Designing a helical minibinder against a Bradyrhizobium DUF4365 protein

The site on this DUF4365 domain-containing protein from Bradyrhizobium mixes two kinds of chemistry. Exposed aromatic side chains on its strands need nonpolar cover, while nearby arginines and loop backbone need water or polar partners. A 68-residue binder has to accommodate both with two helices. All structures and effects described here come from modelling, and none has been checked by experiment.

Target: MRPMFTVHAGEFLVGQHIETNFKDKRVWLPSKDTGVDLLVTNARNSRGITLQVKFSRDFLPIMKLAASTRKHLQACTWFSFDRSKIAQSPADFWVLVLLGFESKSRDYLVVKPEELLNRLDKLHGKTARHQVYVWVTDDHQAWLARGLSMAETKAIGEGSFGHRDRDVSRFLNNWSPIDRL

Starting design: QEELEEEMEDLMYALADAISMMRKAEARKAASSGDDADDNQYLIEYYRNMIRYLRREMAIVMYLLANQ

Modelled complex:
Amino acid sequence: MRPMFTVHAGEFLVGQHIETNFKDKRVWLPSKDTGVDLLVTNARNSRGITLQVKFSRDFLPIMKLAASTRKHLQACTWFSFDRSKIAQSPADFWVLVLLGFESKSRDYLVVKPEELLNRLDKLHGKTARHQVYVWVTDDHQAWLARGLSMAETKAIGEGSFGHRDRDVSRFLNNWSPIDRL
Amino acid sequence: QEELEEEMEDLMYALADAISMMRKAEARKAASSGDDADDNQYLIEYYRNMIRYLRREMAIVMYLLANQ
Repeated sequence: MRPMFTVHAGEFLVGQHIETNFKDKRVWLPSKDTGVDLLVTNARNSRGITLQVKFSRDFLPIMKLAASTRKHLQACTWFSFDRSKIAQSPADFWVLVLLGFESKSRDYLVVKPEELLNRLDKLHGKTARHQVYVWVTDDHQAWLARGLSMAETKAIGEGSFGHRDRDVSRFLNNWSPIDRL
Repeated sequence: QEELEEEMEDLMYALADAISMMRKAEARKAASSGDDADDNQYLIEYYRNMIRYLRREMAIVMYLLANQ
């Protein structure tokens, strides 16, 4: 039984992942819901960062994708975010937990909320809600995928796709903000 | 409770968006041919499957909310 009142399963999994992979870091659970799910500190508690954790709602079935694309995709995830919550987030980073097909993989997009919002606004305008689709490939790329055409999805599968604002690969499994604590 | 109500809200917005995207693809398909029509048919089917999924999730959440 946990000593805290309530811990979301997703928050627990991210906290466990950090503790397992960064033995010299400490993970703290806030007792209040303030838009921060985790605090991570160095061993002396002299430096820290705050995380908001978001789990993908579900795994979307991949329908009628080109065989090359389907072969390379490890995850097709989606999230629904209130734009104001991204814009006003007190967290240093958002961790988007990306569940793979048949639960064969779990990946993390570690991104500053302002960086995520800037990309979403550029791609889709400043709407009250952002529907965020994140695709992960077996060669460790990640793409913001809402509204991709069939030709664009095919290019992802062939390794020829490029798009500055959709390319979130540098945030994929990038725990350097934790590692540097 | 509050988590279920937030989940329902997220699902409602996602459903409205998927319907809108499917309707846009339907309109574009009607105005196109060849490869462009195939692209829009792909999007129609993608969002149709997402709508089916979202409605199923909403039914589960509505059941849970009714039984609190």

At the start, binder helix 1 runs past the target's R57, R129 and R146, and helix 2 lies over the target's Y133. Both helices touch the target's W78. Each variant is built on and compared with the template, the best design so far.

1. E3T/Y13W/M21Y decreases predicted affinity. In the template, binder E3 hydrogen-bonds to target H8, while binder Y13 and M21 lie against target R129 and R146. Threonine shortens the first side chain, and the other two become bulkier. The variant cannot be placed reliably on the target, so it is unclear whether lost reach or crowding matters more.

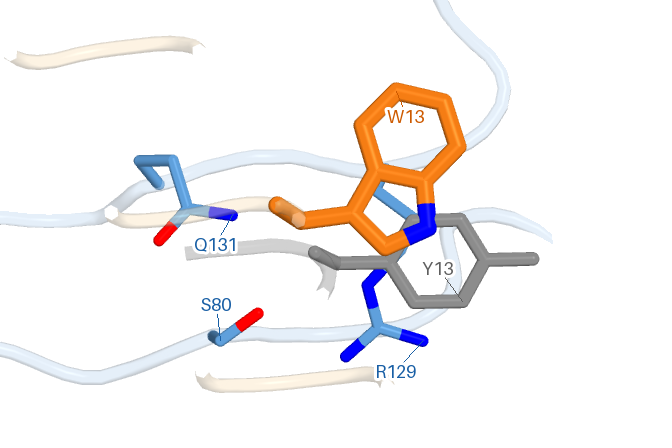
Y13W near target S80, R129 and Q131, with the old side chain in gray, the new one in orange and target residues in blue. Here and below, any dashes link polar atoms that lie close in one sampled model; the discussion ignores those that don't recur across predictions.

2. D17T/Y47M comes out far behind in the prediction. Binder D17 normally forms a salt bridge with target R146 and touches target Q131, whereas binder Y47 only grazes target Y133, R146 and G147. Threonine has no charge to offer the arginine. That is a plausible cause, although the variant's binding mode is uncertain and the loss of the Y47 ring may contribute.

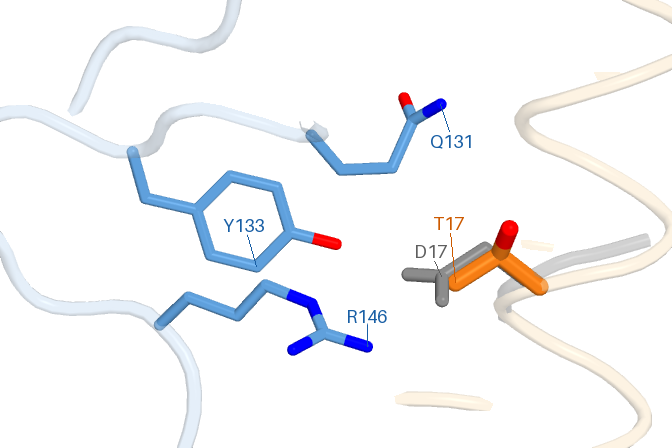
D17T overlaid on the template's pose, with target Q131, Y133 and R146.

3. With E7P/Y13R/Y53G, predicted affinity decreases sharply. Binder E7 has only slight contact with target R57, but proline there removes a backbone hydrogen-bond donor from helix 1. Y13R puts a positive charge beside target R129, and Y53G removes a side chain that covers target W78 while making helix 2 more flexible. Any of these could explain why no dependable complex emerges.

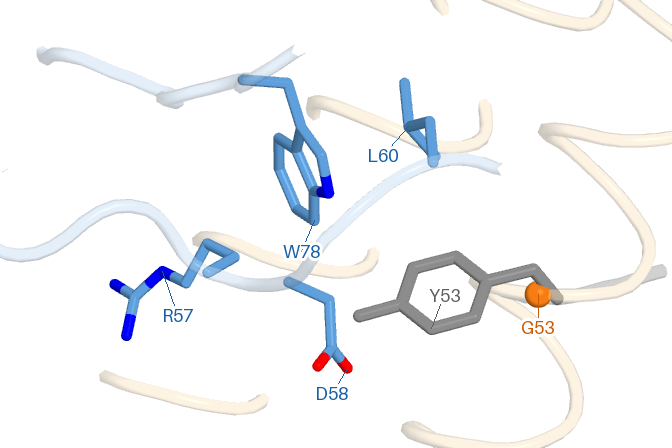
Y53G superimposed on the template's pose, with target R57, D58, L60 and W78.

4. D10N/D17H/Y47F falls well behind in the prediction. Binder D10 pairs with target R57 and R129 and rests against target S80, and binder D17 pairs with target R146. Asparagine and histidine can still hydrogen-bond, but neither supplies a negative charge. Losing both carboxylates probably outweighs removing the hydroxyl of binder Y47, though the model gives no settled arrangement to confirm this.

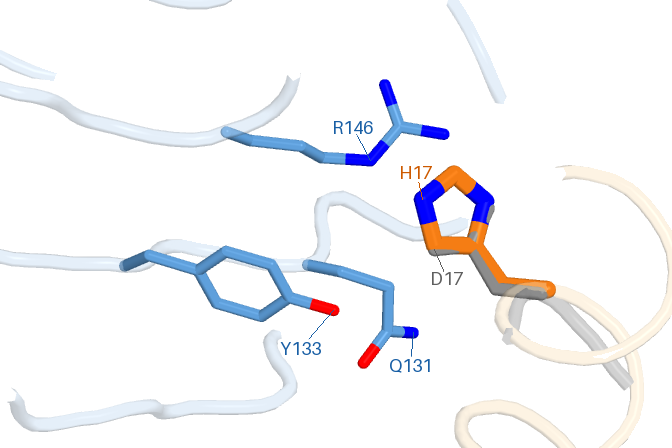
D17H placed on the template's pose, beside target Q131, Y133 and R146.

5. For D17N/L43I/E57M, predicted affinity decreases steeply, and the binder's placement is again uncertain. Binder L43 only brushes target L148, and binder E57 has no persistent partner. Suspicion therefore falls on D17N, which keeps nearly the same shape but gives up the salt bridge to target R146.

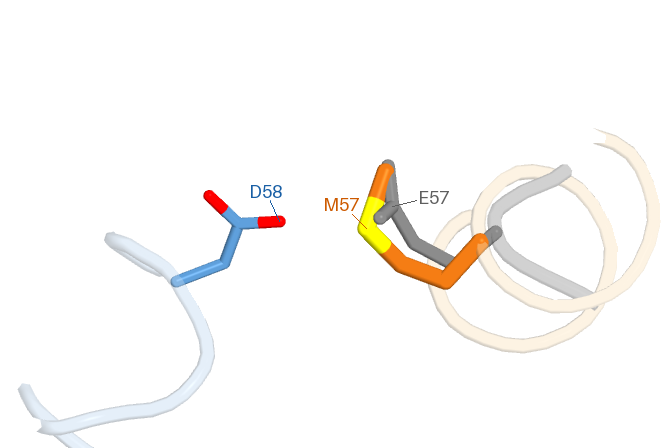
E57M overlaid on the template's pose, near target D58.

6. R48Q/M50F comes out ahead in the prediction. Binder position 48 has no lasting contact with the target as either residue. At binder position 50, methionine touches target Y133, whereas phenylalanine reaches target F59 and W78 as well. A broad, rigid ring appears to fill the space among these aromatics better, although R48Q could help indirectly. Both substitutions enter the template.

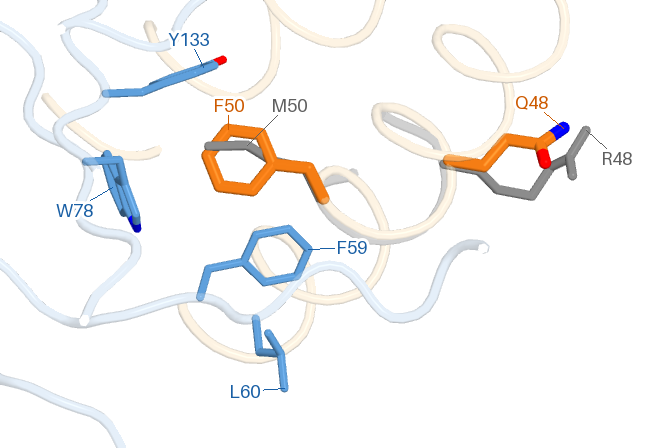
The M50F/R48Q variant, with target F59, L60, W78 and Y133.

7. D10N/Y13L/F50L brings a large decrease in predicted affinity. In this template, binder D10 forms a salt bridge with target R129, binder Y13 lies along the same arginine, and binder F50 sits among target F59, W78 and Y133. The variant removes the charge and both rings. With its pose unresolved, their separate costs are unknown.

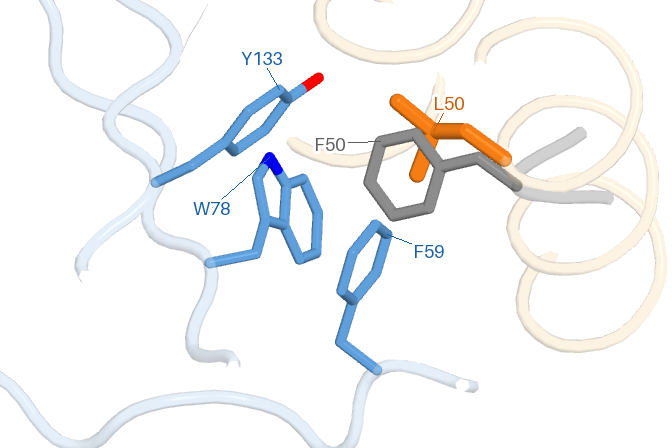
F50L among target F59, W78 and Y133.

8. The prediction puts D17N/F50L far behind the template, with no trustworthy binding mode. Asparagine again removes the charge that pairs binder position 17 with target R146. Leucine keeps binder position 50 nonpolar but offers the target's aromatics less surface. Both substitutions have already appeared in unfavorable variants, so neither can be singled out.

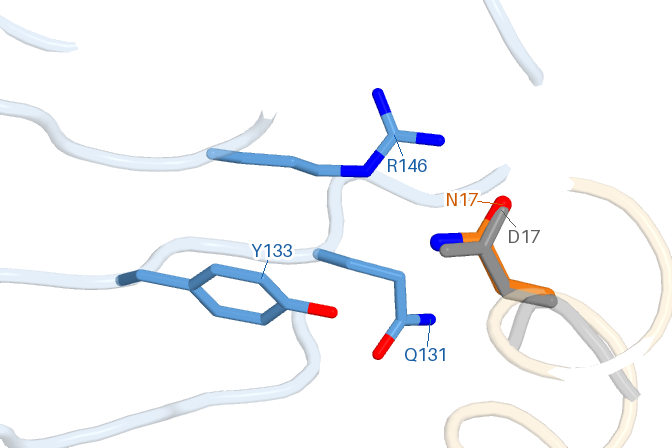
D17N laid onto the template's pose, with target Q131, Y133 and R146.

9. Predicted affinity decreases greatly with D10F/L11Y/E45I. Phenylalanine replaces the binder carboxylate beside target S80 and R129, and tyrosine enlarges binder L11, which already fits against target W78. Binder E45 has no regular partner. A lost salt bridge and crowding along helix 1 are reasonable explanations, but the modelled complex is too uncertain to show either.

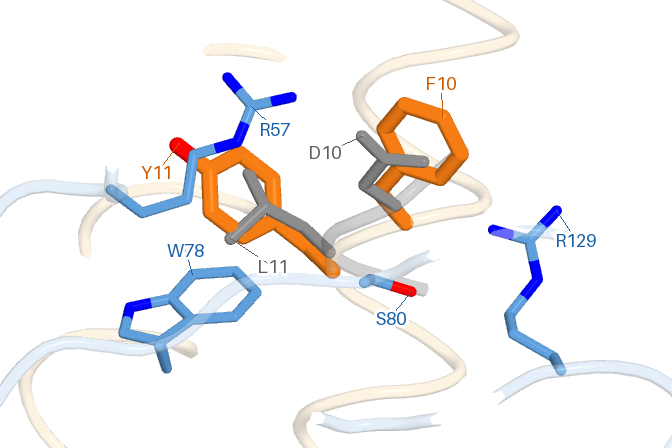
D10F and L11Y, with target R57, W78, S80 and R129.

10. D10L/D39L/E57Y also finishes far behind in the prediction and has no well-defined placement. Binder D10 loses the charge it presents to target R129. Binder D39, lightly touching target S149, M150 and A151, becomes nonpolar, while binder position 57 has no stable contact to lose. Asparagine, phenylalanine and leucine at binder position 10 all accompany large losses, which suggests that the charge matters.

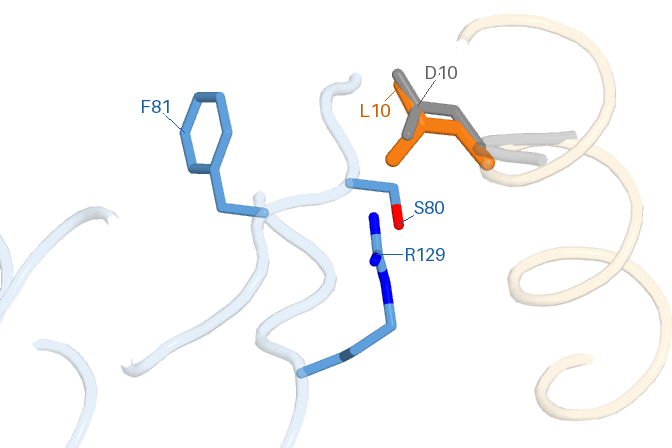
D10L overlaid on the template's pose, near target S80, F81 and R129.

11. E45D/Y53F/L54M strongly decreases predicted affinity. At binder position 53, phenylalanine keeps the tyrosine's contacts with target F59 and W78 but loses its hydrogen bond to W78. Methionine at binder position 54 no longer stays against W78 as leucine does, and binder position 45 remains out of contact. Binder E6 gains a salt bridge with target K85 and binder N49 meets target I62, but these apparently do not offset the weaker hold around the tryptophan.

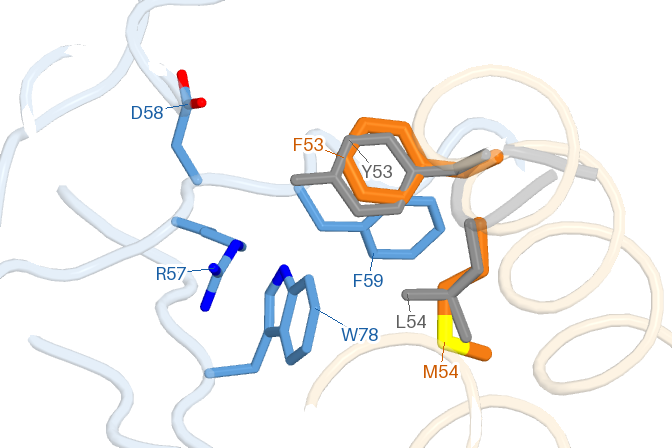
Y53F and L54M, with target R57, D58, F59 and W78.

12. With E7L/E45D/Y53Q, predicted affinity increases. The binder shifts on the target, bringing its L7 against target R57 and its D45 against target K64. Binder Q53 gives up the tyrosine's contacts with target W78 and hydrogen-bonds to the backbone of target F59. Binder F50 exchanges target F59 for target L60 and P61, while binder E57 moves close to the like-charged target D58. Binder position 53 may need a hydrogen-bonding group more than a ring, which would fit the glycine and phenylalanine variants too. The gain cannot be assigned to one substitution, and all three are carried forward.

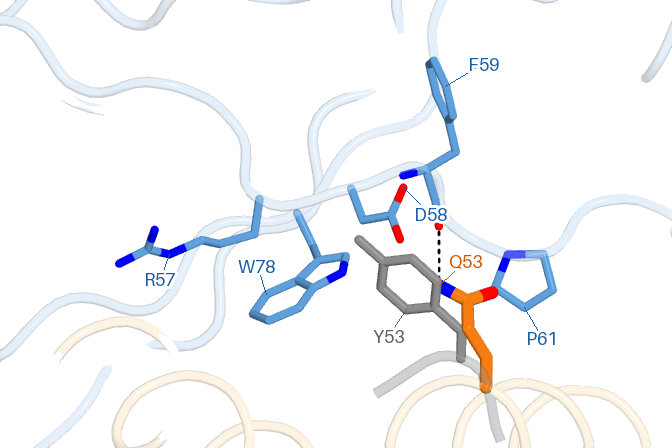
Y53Q beside target R57, D58, F59, P61 and W78.

13. D39N/L43K/L64Y comes out behind in the prediction. Binder D39 rests against target M150, and its replacement hydrogen-bonds to that residue's backbone. Binder K43 only skims target G147, L148 and S149, much as leucine skims L148, and binder position 64 stays off the interface. These contacts do not explain the loss. Added positive charge near an arginine-rich site is one possibility.

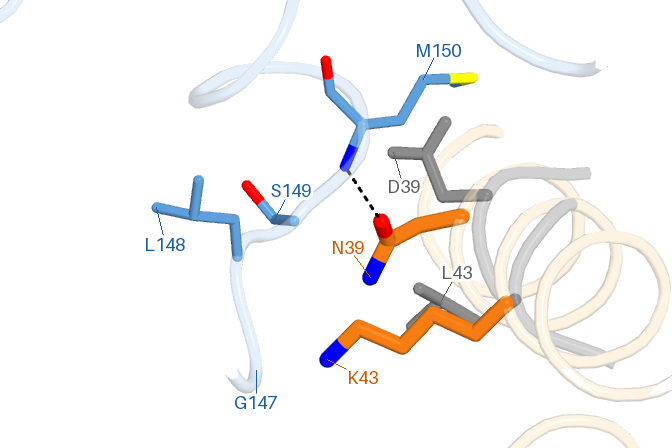
D39N and L43K, with target G147, L148, S149 and M150.

14. E9R/Y46F/I60L increases predicted affinity. Binder Y46 touches target P61, while phenylalanine also reaches target L60 and Y133, perhaps because a ring without a hydroxyl settles more easily into this nonpolar patch. Binder position 9 loses a faint contact with target R129, and binder position 60 makes none that lasts. Binder D39, though unchanged, now lies against target S149 and hydrogen-bonds to the backbone of target M150 and A151. Y46F is the likeliest contributor but is not tested alone. This variant becomes the template.

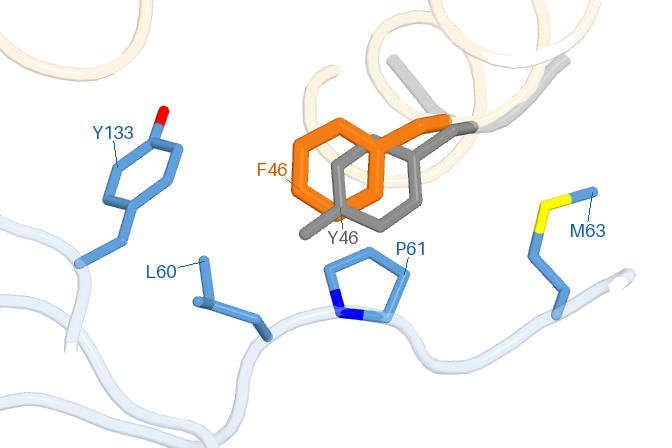
Y46F among target L60, P61, M63 and Y133.

15. Y42M/F46M/Y47D drops far behind in the prediction. Binder Y42 spans target L65, S149, M150 and T153, whereas methionine reaches target K64 and M150. Binder M46 leaves target L60, P61 and Y133 for target L65 and W135, and binder D47 loses the tyrosine's contact with Y133. Binder D39 gains a salt bridge with target K154 but loses its backbone hydrogen bonds. Removing these rings seems to unseat this stretch of helix 2.

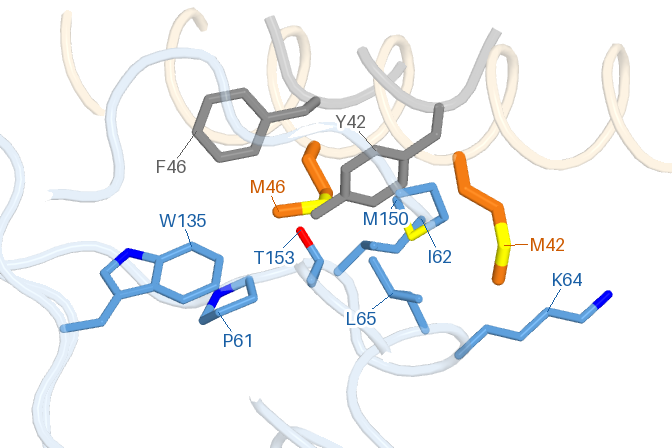
Y42M and F46M, with target P61, I62, K64, L65, W135, M150 and T153.

16. A25H/F46M gives a large decrease in predicted affinity. Binder position 25 has no sustained target contact before or after. Binder M46 only grazes target P61 and K64, leaving the patch that phenylalanine covers. As in variant 15, binder D39 and L43 lean on target M150, and D39 loses its backbone hydrogen bonds. The repeated pattern suggests that the F46 ring helps position the helix, although an effect of A25H is not excluded.

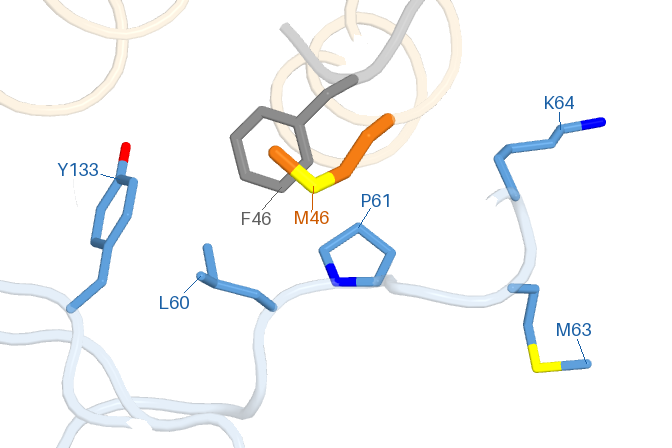
F46M near target L60, P61, M63, K64 and Y133.

17. Y13K/D39M comes out far behind in the prediction. Lysine replaces the binder ring lying along target R129 with a like charge. Methionine cannot reproduce the hydrogen bonds from binder D39 to the backbone of target M150 and A151. Both changes could be costly, and the variant has no reliable pose from which to judge them.

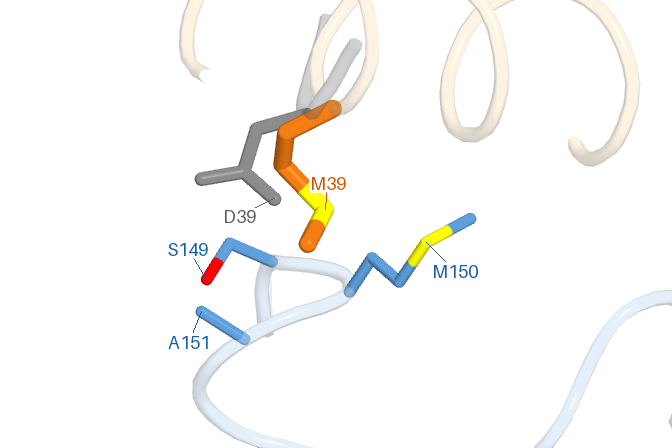
D39M superimposed on the template's pose, with target S149, M150 and A151.

Variant 14 is the best design overall. It carries E7L/E9R/E45D/Y46F/R48Q/M50F/Y53Q/I60L, comes out far ahead of the starting design in the prediction, and has a confidently modelled interface.

Final design: QEELEELMRDLMYALADAISMMRKAEARKAASSGDDADDNQYLIDFYQNFIRQLRREMALVMYLLANQ

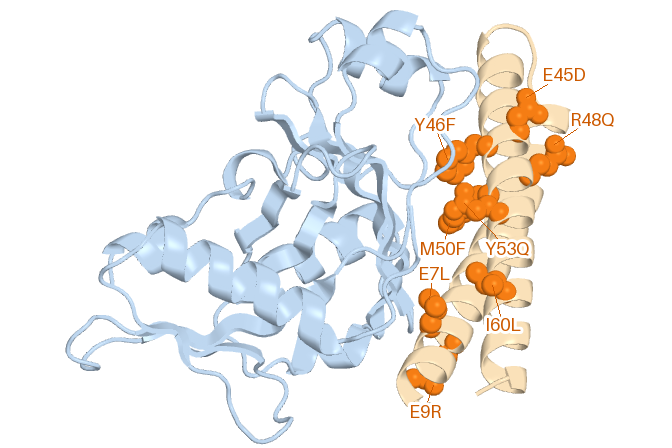
The final complex, with the target in pale blue, the binder in pale orange and side chains that differ from the start as orange spheres.

On binder helix 1, the predictions favor aspartates at positions 10 and 17, the first facing target R57 and R129 and the second facing target R146. They also favor keeping binder Y13 along target R129, and binder L11 and A14 against target W78. Binder L7 and M21 add nonpolar contact with target R57 and R146.

On binder helix 2, the predictions favor phenylalanines at positions 46 and 50, which together cover target L60, P61, W78 and Y133, supported by binder Y42, Y47 and L54. Around this core, binder D39 and Q53 supply hydrogen bonds to the target's backbone. The changes to avoid are removing the charge at binder position 10 or 17, placing a positive residue at 13, making 39 nonpolar, and trading the central rings for leucine or methionine. Every variant combines substitutions, so these preferences rest on recurring patterns and modelled contacts.